The target is the pyrroloquinoline quinone biosynthesis peptide chaperone PqqD from Alphaproteobacteria.

Target sequence: MTALRERAVVSLRSVPSLPKHVRIQYDPLRQAFAVLSPEKIFWPNDVSLDILRRCDGRSTVGDIIAGLAADYEAEQEAVATDVIAFLQEWSDKLLVRL

Starting minibinder sequence: HLSKEQRDVLIFLQNRLKYFDDVLVDVPDDADLIRTAIRQMKKLLKFAESIKSEEFRELAERTKEVIEKAEALLQ

Here is the predicted structure of the unmutated complex.
């Protein structure tokens, strides 16, 4: 039975990717990386961009958390909270596929 | 003669149009996405037509071409 609205919920086993129409591109005028979508353009911070660059359709959320924790020398639990929240928000906006 | 603000807006809109043109090539079969692109490009077009300058007139003409391309994909 299909629900009227379905929300993809982030889990550690999710394998996130960017839809083809969502592009990360350098904006030389703002000297920052932009995320391009049909409705809006976003200029996320460096941590958010690092998460998005790891959304390659082959890495699990668990893999992404572990890699970021290693790169930032941060506790995995703290990184997990931030990564899961970010991916849920962007999935709800249809900017990330889970 | 464009002001600095008008020049910045022109560059922003040219880049936005390029994004839509590229998406039509890469995802030509997603009708909802194409309809969104057309809606956004029509707003771009209306703005470009409101500014009397050669540069914005050229942007308006290019935007019309991309809109026509997008509409053809929906047929």

All the structures and binding effects described here were predicted by computation, and none was measured.

## Trial 1: Val9Ala

Val9, in the binder's first helix, had no steady contact with the target. Following Val9Ala, the binder was predicted to bind much more tightly, and this design became the running best. Ala9 made no steady contact either, so the contacts did not explain the gain. Alanine favors helices more than valine does, which may have helped.

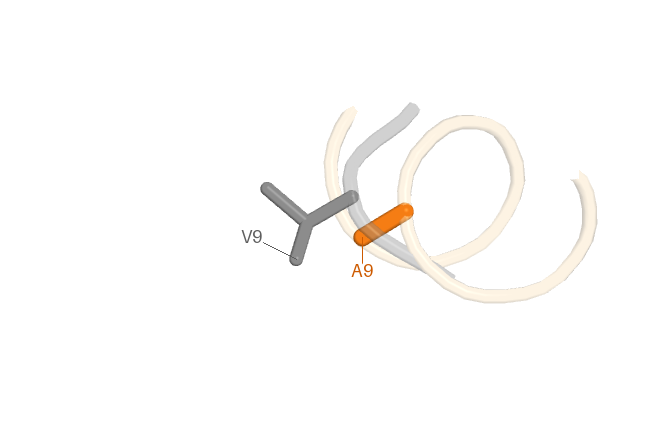
Val9Ala, with the old side chain in gray and the new in orange; target residues, blue in close-ups, are too distant to appear here. Dashes in these pictures mark polar contacts in a single prediction; the text goes by what most predictions agree on, which may be fewer bonds.

## Trial 2: Val23Ser

Val23, further along helix 1, rested against the target's His21. Relative to the running best, Val23Ser made the design a far poorer predicted binder, and it was dropped. No reliable bound arrangement emerged. Serine is small and polar, so it probably could not cover the histidine ring as valine had.

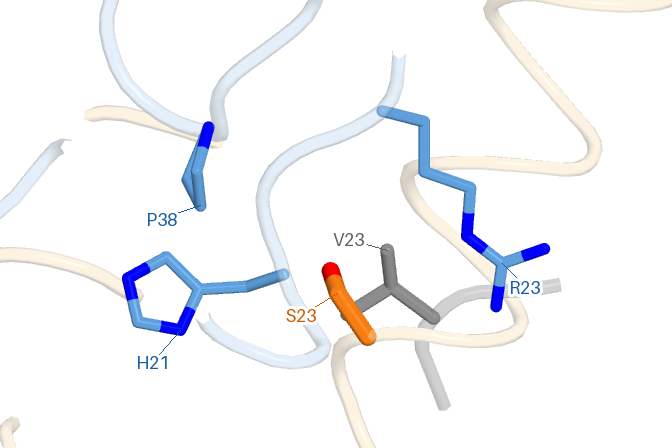
Val23Ser with the target's His21, Arg23 and Pro38.

## Trial 3: Tyr19Met and Asp26Glu

In helix 1, Tyr19 hydrogen-bonded to the backbone of target His21 and lay against target Arg23, Leu36, Ser37 and Pro38. Binder Asp26 formed a salt bridge with that same arginine. When it came to Tyr19Met with Asp26Glu, predicted binding got much worse, and neither was kept. The binder could not be placed with confidence. Glutamate preserved the charge while methionine lost both ring and hydroxyl, making position 19 the likelier cause, though the two were not separated.

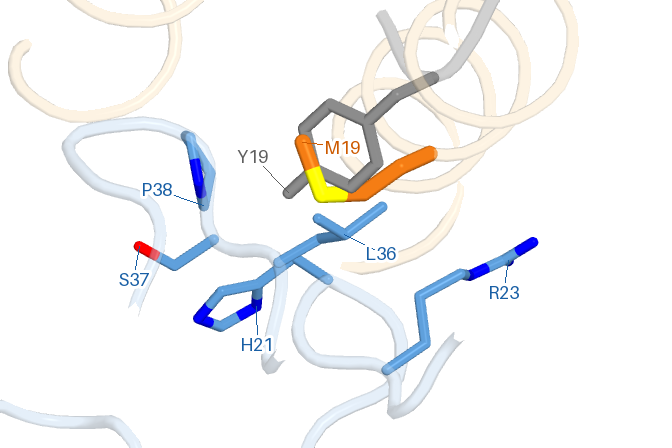
Tyr19Met among target residues His21, Arg23, Leu36, Ser37 and Pro38.

## Trial 4: Arg16Gln and Arg39Lys

Arg16 in helix 1 hydrogen-bonded to the target backbone at Ser37 and Pro38 and touched target Ile41. Arg39 in helix 2 formed a salt bridge with target Glu39. After Arg16Gln and Arg39Lys, the binder was expected to hold on far more loosely than the running best, which stood. No convincing complex was found. Arginine's reach and multiple hydrogen-bond donors may have been missed at either site.

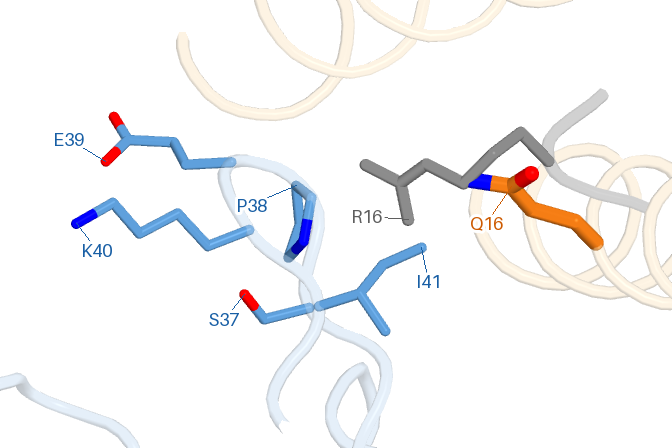
Arg16Gln beside the target stretch from Ser37 to Ile41.

## Trial 5: Asp30Ser, Leu44Met and Glu58Arg

The binder's Asp30 sat in a loop, Leu44 in helix 2 and Glu58 in helix 3, all without steady target contact. Computed binding with Asp30Ser, Leu44Met and Glu58Arg improved, and all three were carried forward. The new residues also stayed off the target, but binder Ile11 now leaned on target Leu29. The benefit was presumably indirect, and no single replacement could be credited.

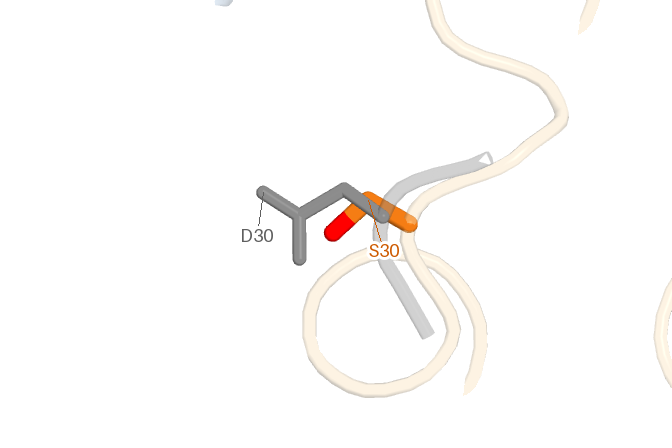
Asp30Ser, with no target residue near enough to draw.

## Trial 6: Phe20Asn

Phe20 in helix 1 lay against Pro38, in a target loop. Following Phe20Asn, the binder was predicted to bind much less tightly, so phenylalanine stayed. The variant had no well-defined position on the target. A proline ring offers a nonpolar surface, and a small polar amide was probably a poor neighbor for it.

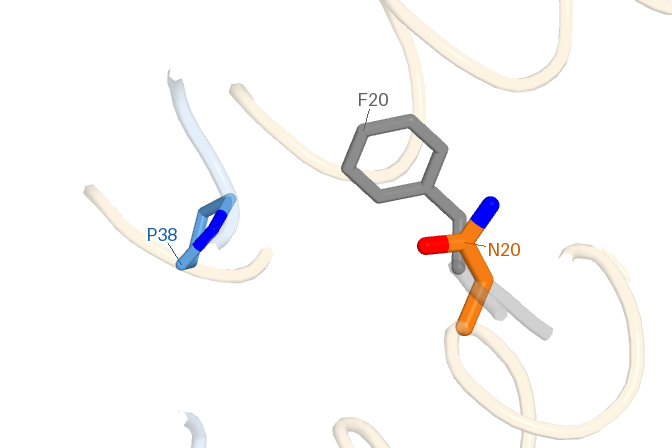
Phe20Asn next to the target's Pro38.

## Trial 7: Lys18Gly, Tyr19Phe and Val23Thr

In helix 1, Lys18 had no steady target contact, Tyr19 linked the target's His21 backbone with its Leu36 to Pro38 stretch, and Val23 touched target His21. Relative to the running best, Lys18Gly, Tyr19Phe and Val23Thr made a far poorer binder in the prediction and were discarded. No dependable complex resulted. Glycine could have loosened the helix, phenylalanine lacked the hydroxyl, and threonine put a polar group into a packing contact, so any of them might have contributed.

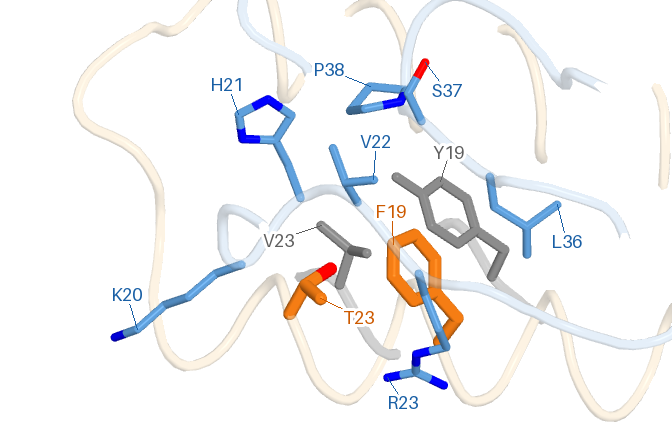
Tyr19Phe and Val23Thr with target residues Lys20 to Arg23 and Leu36 to Pro38.

## Trial 8: Tyr19Leu and Asp26Gln

Binder Tyr19 supplied the hydrogen bond to target His21, and binder Asp26 paired with target Arg23. When it came to Tyr19Leu with Asp26Gln, modelled binding got much worse, leaving the running best unchanged. The binder's placement was too uncertain to give new contacts. Leucine has no hydrogen-bonding side chain and glutamine has no charge, so both polar anchors were probably compromised.

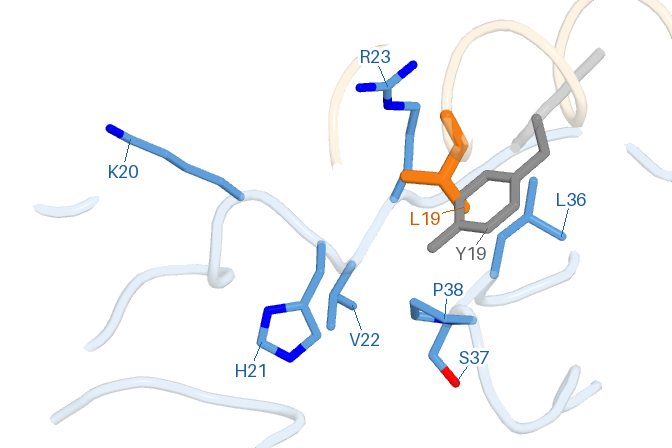
Tyr19Leu with the target's Lys20 to Arg23 and Leu36 to Pro38 segments.

## Trial 9: Asp8Asn

Asp8, early in helix 1, touched the target's Leu29. After Asp8Asn, the binder was predicted to hold on about as tightly as the running best, and the replacement was not adopted. Asn8 only grazed that leucine. Neither the negative charge nor close contact at this position seemed to matter much.

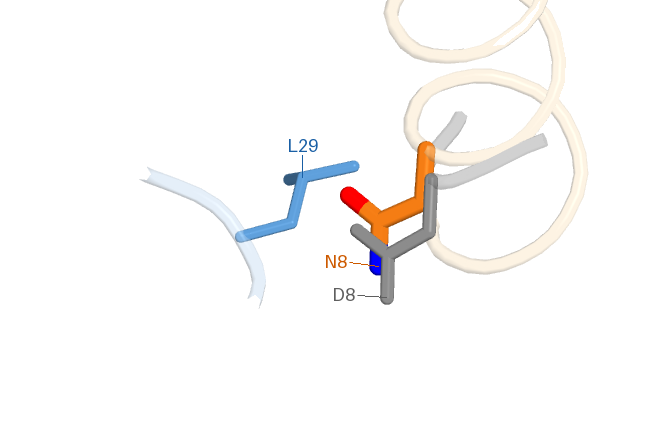
Asp8Asn near the target's Leu29.

## Trial 10: Ile11Trp, Asp22Lys and Thr36Leu

In helix 1, Ile11 contacted target Leu29 and Asp22 brushed target Arg23. Thr36 in helix 2 sat against target Pro38 and Glu39. Predicted binding with Ile11Trp, Asp22Lys and Thr36Leu worsened sharply, and the set was dropped.

Trp11 reached target Pro28 as well as Leu29, and Lys22 still only brushed the arginine. Leu36 kept target Pro38 but lost Glu39, whose salt bridge with binder Arg39 also disappeared. Disruption around that glutamate, or a new positive charge near target Arg23, may have outweighed the extra packing.

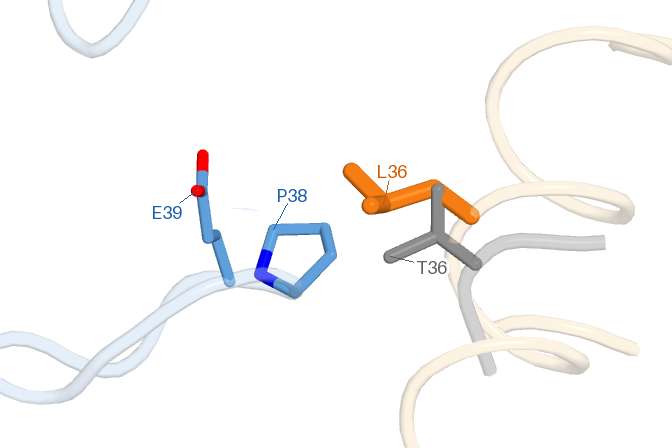
Thr36Leu with the target's Pro38 and Glu39.

## Trial 11: Tyr19Phe

This replacement removed only the hydroxyl of binder Tyr19, the residue bonded to target His21 and nestled against target Leu36, Ser37 and Pro38. Following Tyr19Phe, the binder was expected to bind less tightly, so tyrosine stayed.

Phe19 kept the packing and also touched target Arg23, but the hydrogen bond was gone. Binder Asp22 gained a salt bridge with that arginine, while binder Leu33 lost contact with target Pro38. The ring apparently sufficed to seat the binder, with the hydroxyl adding something the new salt bridge could not make up for.

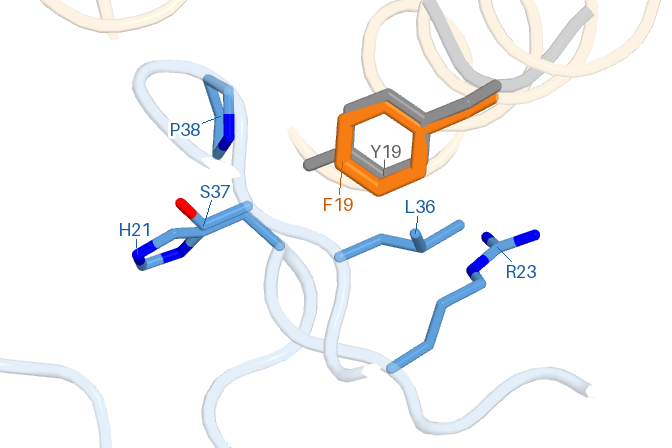
Tyr19Phe among target residues His21, Arg23, Leu36, Ser37 and Pro38.

## Trial 12: Tyr19Ile, Val23Gln and Leu33Thr

The binder's Tyr19, Val23 and Leu33 all met target His21, with Leu33 reaching from helix 2 and also touching target Pro38. Relative to the running best, Tyr19Ile, Val23Gln and Leu33Thr gave a much poorer predicted binder and were not kept. No trustworthy binding mode appeared. Together they probably stripped too much aromatic and nonpolar surface from around the histidine.

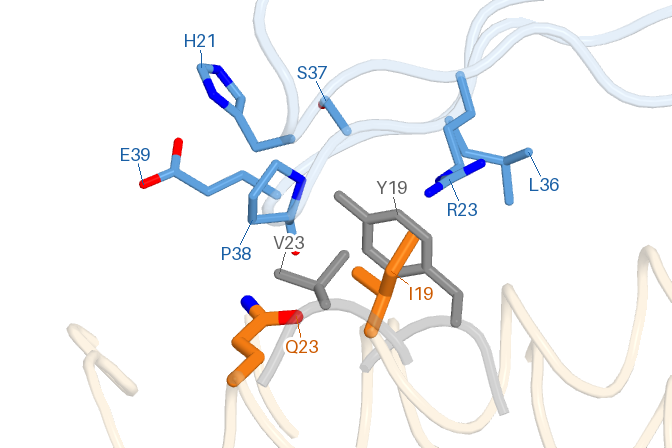
Tyr19Ile and Val23Gln with the target's His21, Arg23 and Leu36 to Glu39.

## Trial 13: Leu13His, Val23Ile and Thr36Ala

Leu13 in helix 1 had no steady target contact, whereas binder Val23 touched target His21 and binder Thr36 touched target Pro38 and Glu39. When it came to Leu13His, Val23Ile and Thr36Ala, computed binding stayed about where it was, and the running best was retained.

The binder shifted, however. His13 remained off the target, Ile23 moved onto target Pro38, and Ala36 kept threonine's partners. Binder Asp8 picked up target Pro28, and binder Phe12 gained target Asp27 and Ala34. Meanwhile binder Ile11 left target Leu29, and binder Arg16 lost its hydrogen bonds to the target backbone. New packing seemed to offset the losses, so the tie did not show that each replacement was harmless.

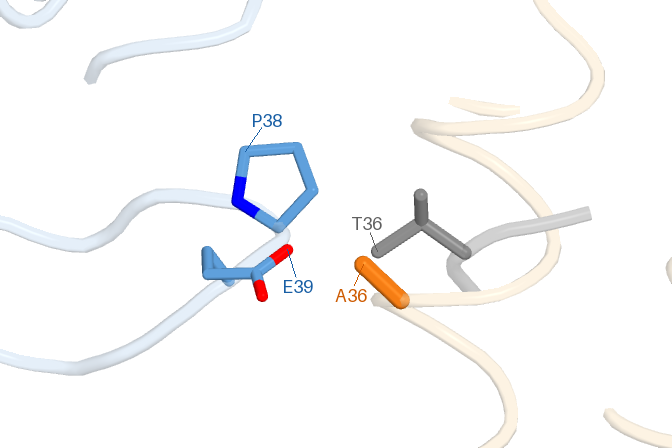
Thr36Ala beside the target's Pro38 and Glu39.

## Trial 14: Tyr19Gln, Val27Glu and Gln40Phe

Binder Tyr19 bonded to target His21, Val27 at the end of helix 1 lay against target Lys20, and Gln40 in helix 2 skimmed target Pro38 and Glu39. After Tyr19Gln, Val27Glu and Gln40Phe, the modelled binder held on far more loosely than the running best, and all three were rejected. Its position on the target was unresolved. Glutamate might in principle pair with the lysine, but any such benefit was apparently overwhelmed, perhaps by loss of the tyrosine ring.

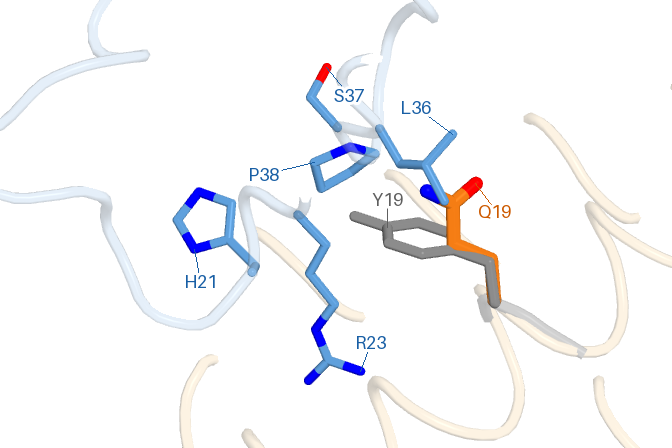
Tyr19Gln laid onto the earlier design's pose, with target His21, Arg23 and Leu36 to Pro38.

## Trial 15: Tyr19Asn

Here only binder Tyr19 changed, with its bond to target His21 and its packing along target Leu36 to Pro38. Predicted binding with Tyr19Asn worsened greatly, and the running best stood. No reliable complex was obtained. Asparagine can donate hydrogen bonds, but it was probably too short to reach the same backbone or fill the space. Compared with the milder loss from phenylalanine, this suggested that the ring mattered in its own right.

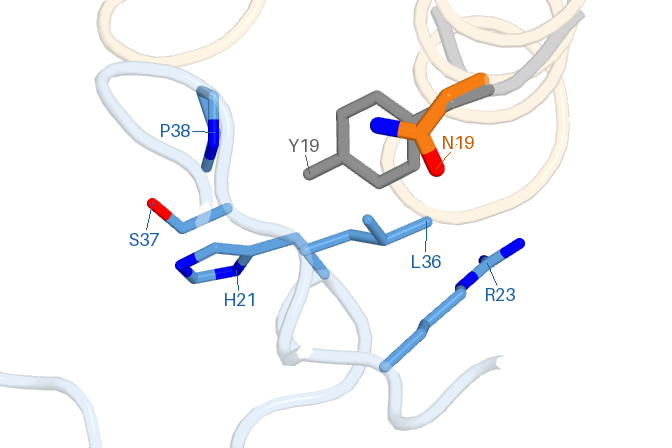
Tyr19Asn superimposed on the earlier design's pose, with target His21, Arg23 and Leu36 to Pro38.

## Trial 16: Asp8Asn, Asp26Ser and Arg39Pro

Binder Asp8 touched target Leu29, while binder Asp26 and Arg39 formed salt bridges with target Arg23 and Glu39, respectively. Following Asp8Asn, Asp26Ser and Arg39Pro, the binder was predicted to bind far less tightly, and none was kept. It found no clear seat on the target. Since Asp8Asn alone had been neutral, the likelier causes were removal of the bridging charges and a proline distorting helix 2.

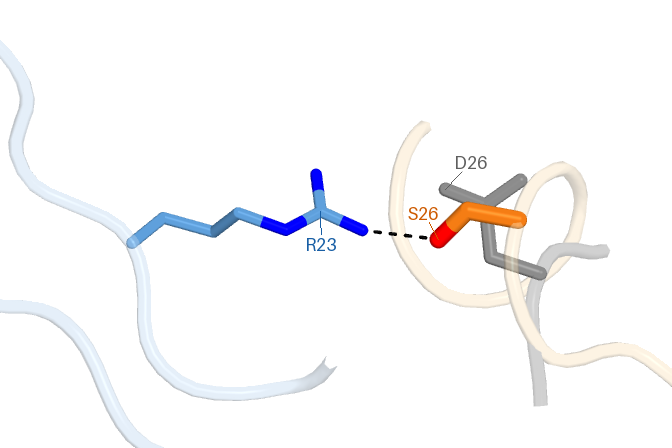
Asp26Ser with the target's Arg23.

## Trial 17: Arg16Val, Tyr19Phe and Leu33Phe

Binder Arg16 bonded to the target backbone at Ser37 and Pro38, and binder Tyr19 did so at His21. Binder Leu33 touched target His21 and Pro38. Relative to the running best, Arg16Val, Tyr19Phe and Leu33Phe made a far poorer computed binder and were set aside. The bound geometry was uncertain. The loss exceeded that from Tyr19Phe alone, suggesting a further cost from valine's inability to replace arginine's hydrogen bonds, from extra bulk at position 33, or both.

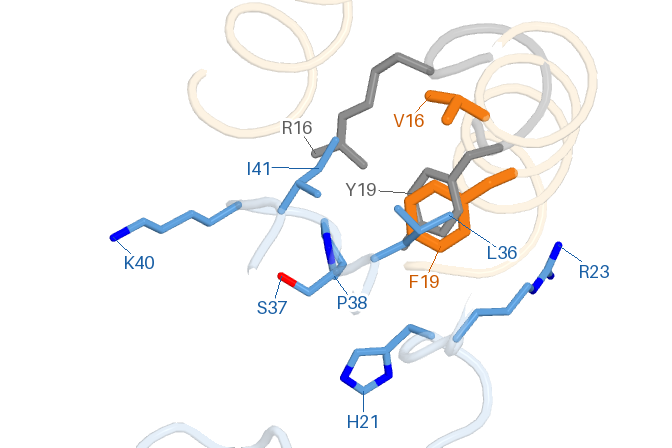
Tyr19Phe and Arg16Val with target His21, Arg23, Leu36 to Pro38, Lys40 and Ile41.

## Trial 18: Thr36Ala

Binder Thr36, lying against target Pro38 and Glu39, was now replaced on its own. After Thr36Ala, the binder was expected to hold on much more loosely than the running best, so threonine stayed. Ala36 kept target Glu39 but lost Pro38, and binder Asp22 gained a salt bridge with target Arg23. Alanine was probably too small to reach the proline from this position. In trial 13 it had kept that contact, but alongside other replacements and with the binder shifted.

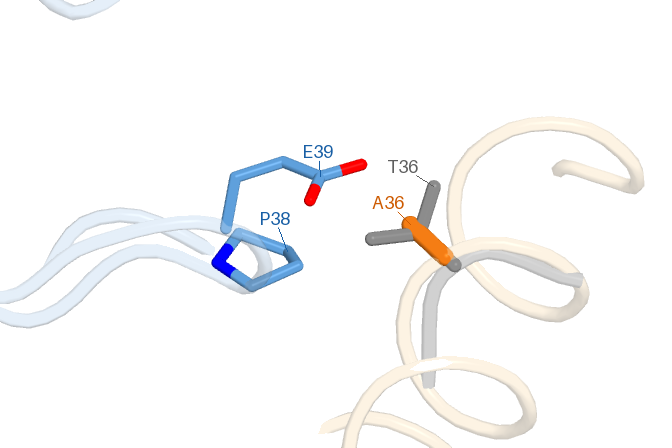
Thr36Ala with target residues Pro38 and Glu39.

## Trial 19: Phe20Leu and Pro28Ser

Binder Phe20 rested on target Pro38, while the binder's own Pro28, in the loop after helix 1, had no steady target contact. After Phe20Leu and Pro28Ser, the binder was predicted to hold on more tightly than the running best, and both were kept.

Leu20 only grazed target Pro38, and Ser28 stayed off the target. Binder Asp26 gained contact with target Lys20 and binder Val27 with target His21, while binder Leu33 left target Pro38. A smaller but still nonpolar residue at position 20, a more flexible loop, or both may have let the end of helix 1 settle against the target.

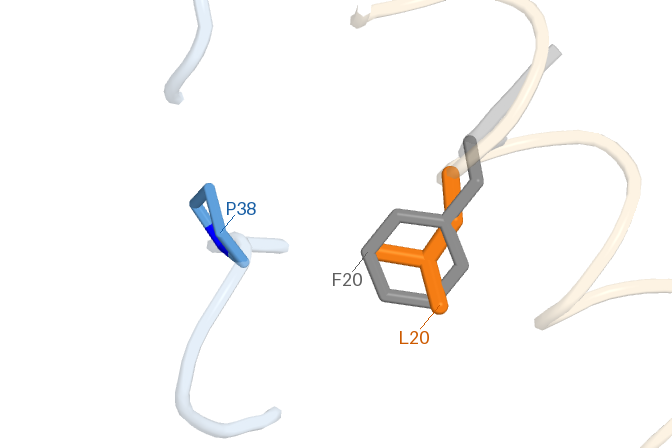
Phe20Leu next to the target's Pro38.

## The overall best design

The design from trial 19 was the best overall, with far better predicted binding than the start and a confidently modelled interface. It carried Val9Ala, Phe20Leu, Pro28Ser, Asp30Ser, Leu44Met and Glu58Arg.

Final sequence: HLSKEQRDALIFLQNRLKYLDDVLVDVSDSADLIRTAIRQMKKMLKFAESIKSEEFRRLAERTKEVIEKAEALLQ

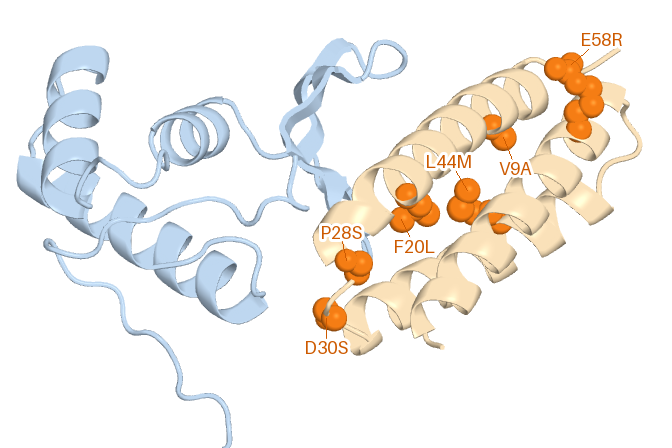
The whole final complex, with the target pale blue, the binder pale orange and side chains that differ from the start as orange spheres.

## What this target wants from a binder

The predictions favored a binder that gripped the target's His21 and Pro38 loops and their adjoining strands. The clearest preference was for tyrosine at binder position 19, its ring against target Leu36 to Pro38 and its hydroxyl available to the His21 backbone. Binder Arg16, bonding to target backbone, and Asp26, pairing with target Arg23, also looked worth keeping, though they were only changed in combinations. The binder's Arg39 salt bridge was not among the final contacts.

Around these anchors, the predictions favored nonpolar binder residues: Val23, Val27 and Leu33 on target His21, Ile11 on target Leu29, and Phe12 on target Ile41. Threonine suited binder position 36, where it reached both target Pro38 and Glu39, and position 20 accepted phenylalanine or, alongside Pro28Ser, leucine.

The predictions argued against replacing binder Tyr19, putting small polar residues at 20 or 23, or shrinking 36 on its own, and less directly against glycine or proline within the contacting helices. Most retained replacements lay outside the interface, so the favored approach was to preserve the anchors and adjust the scaffold around them.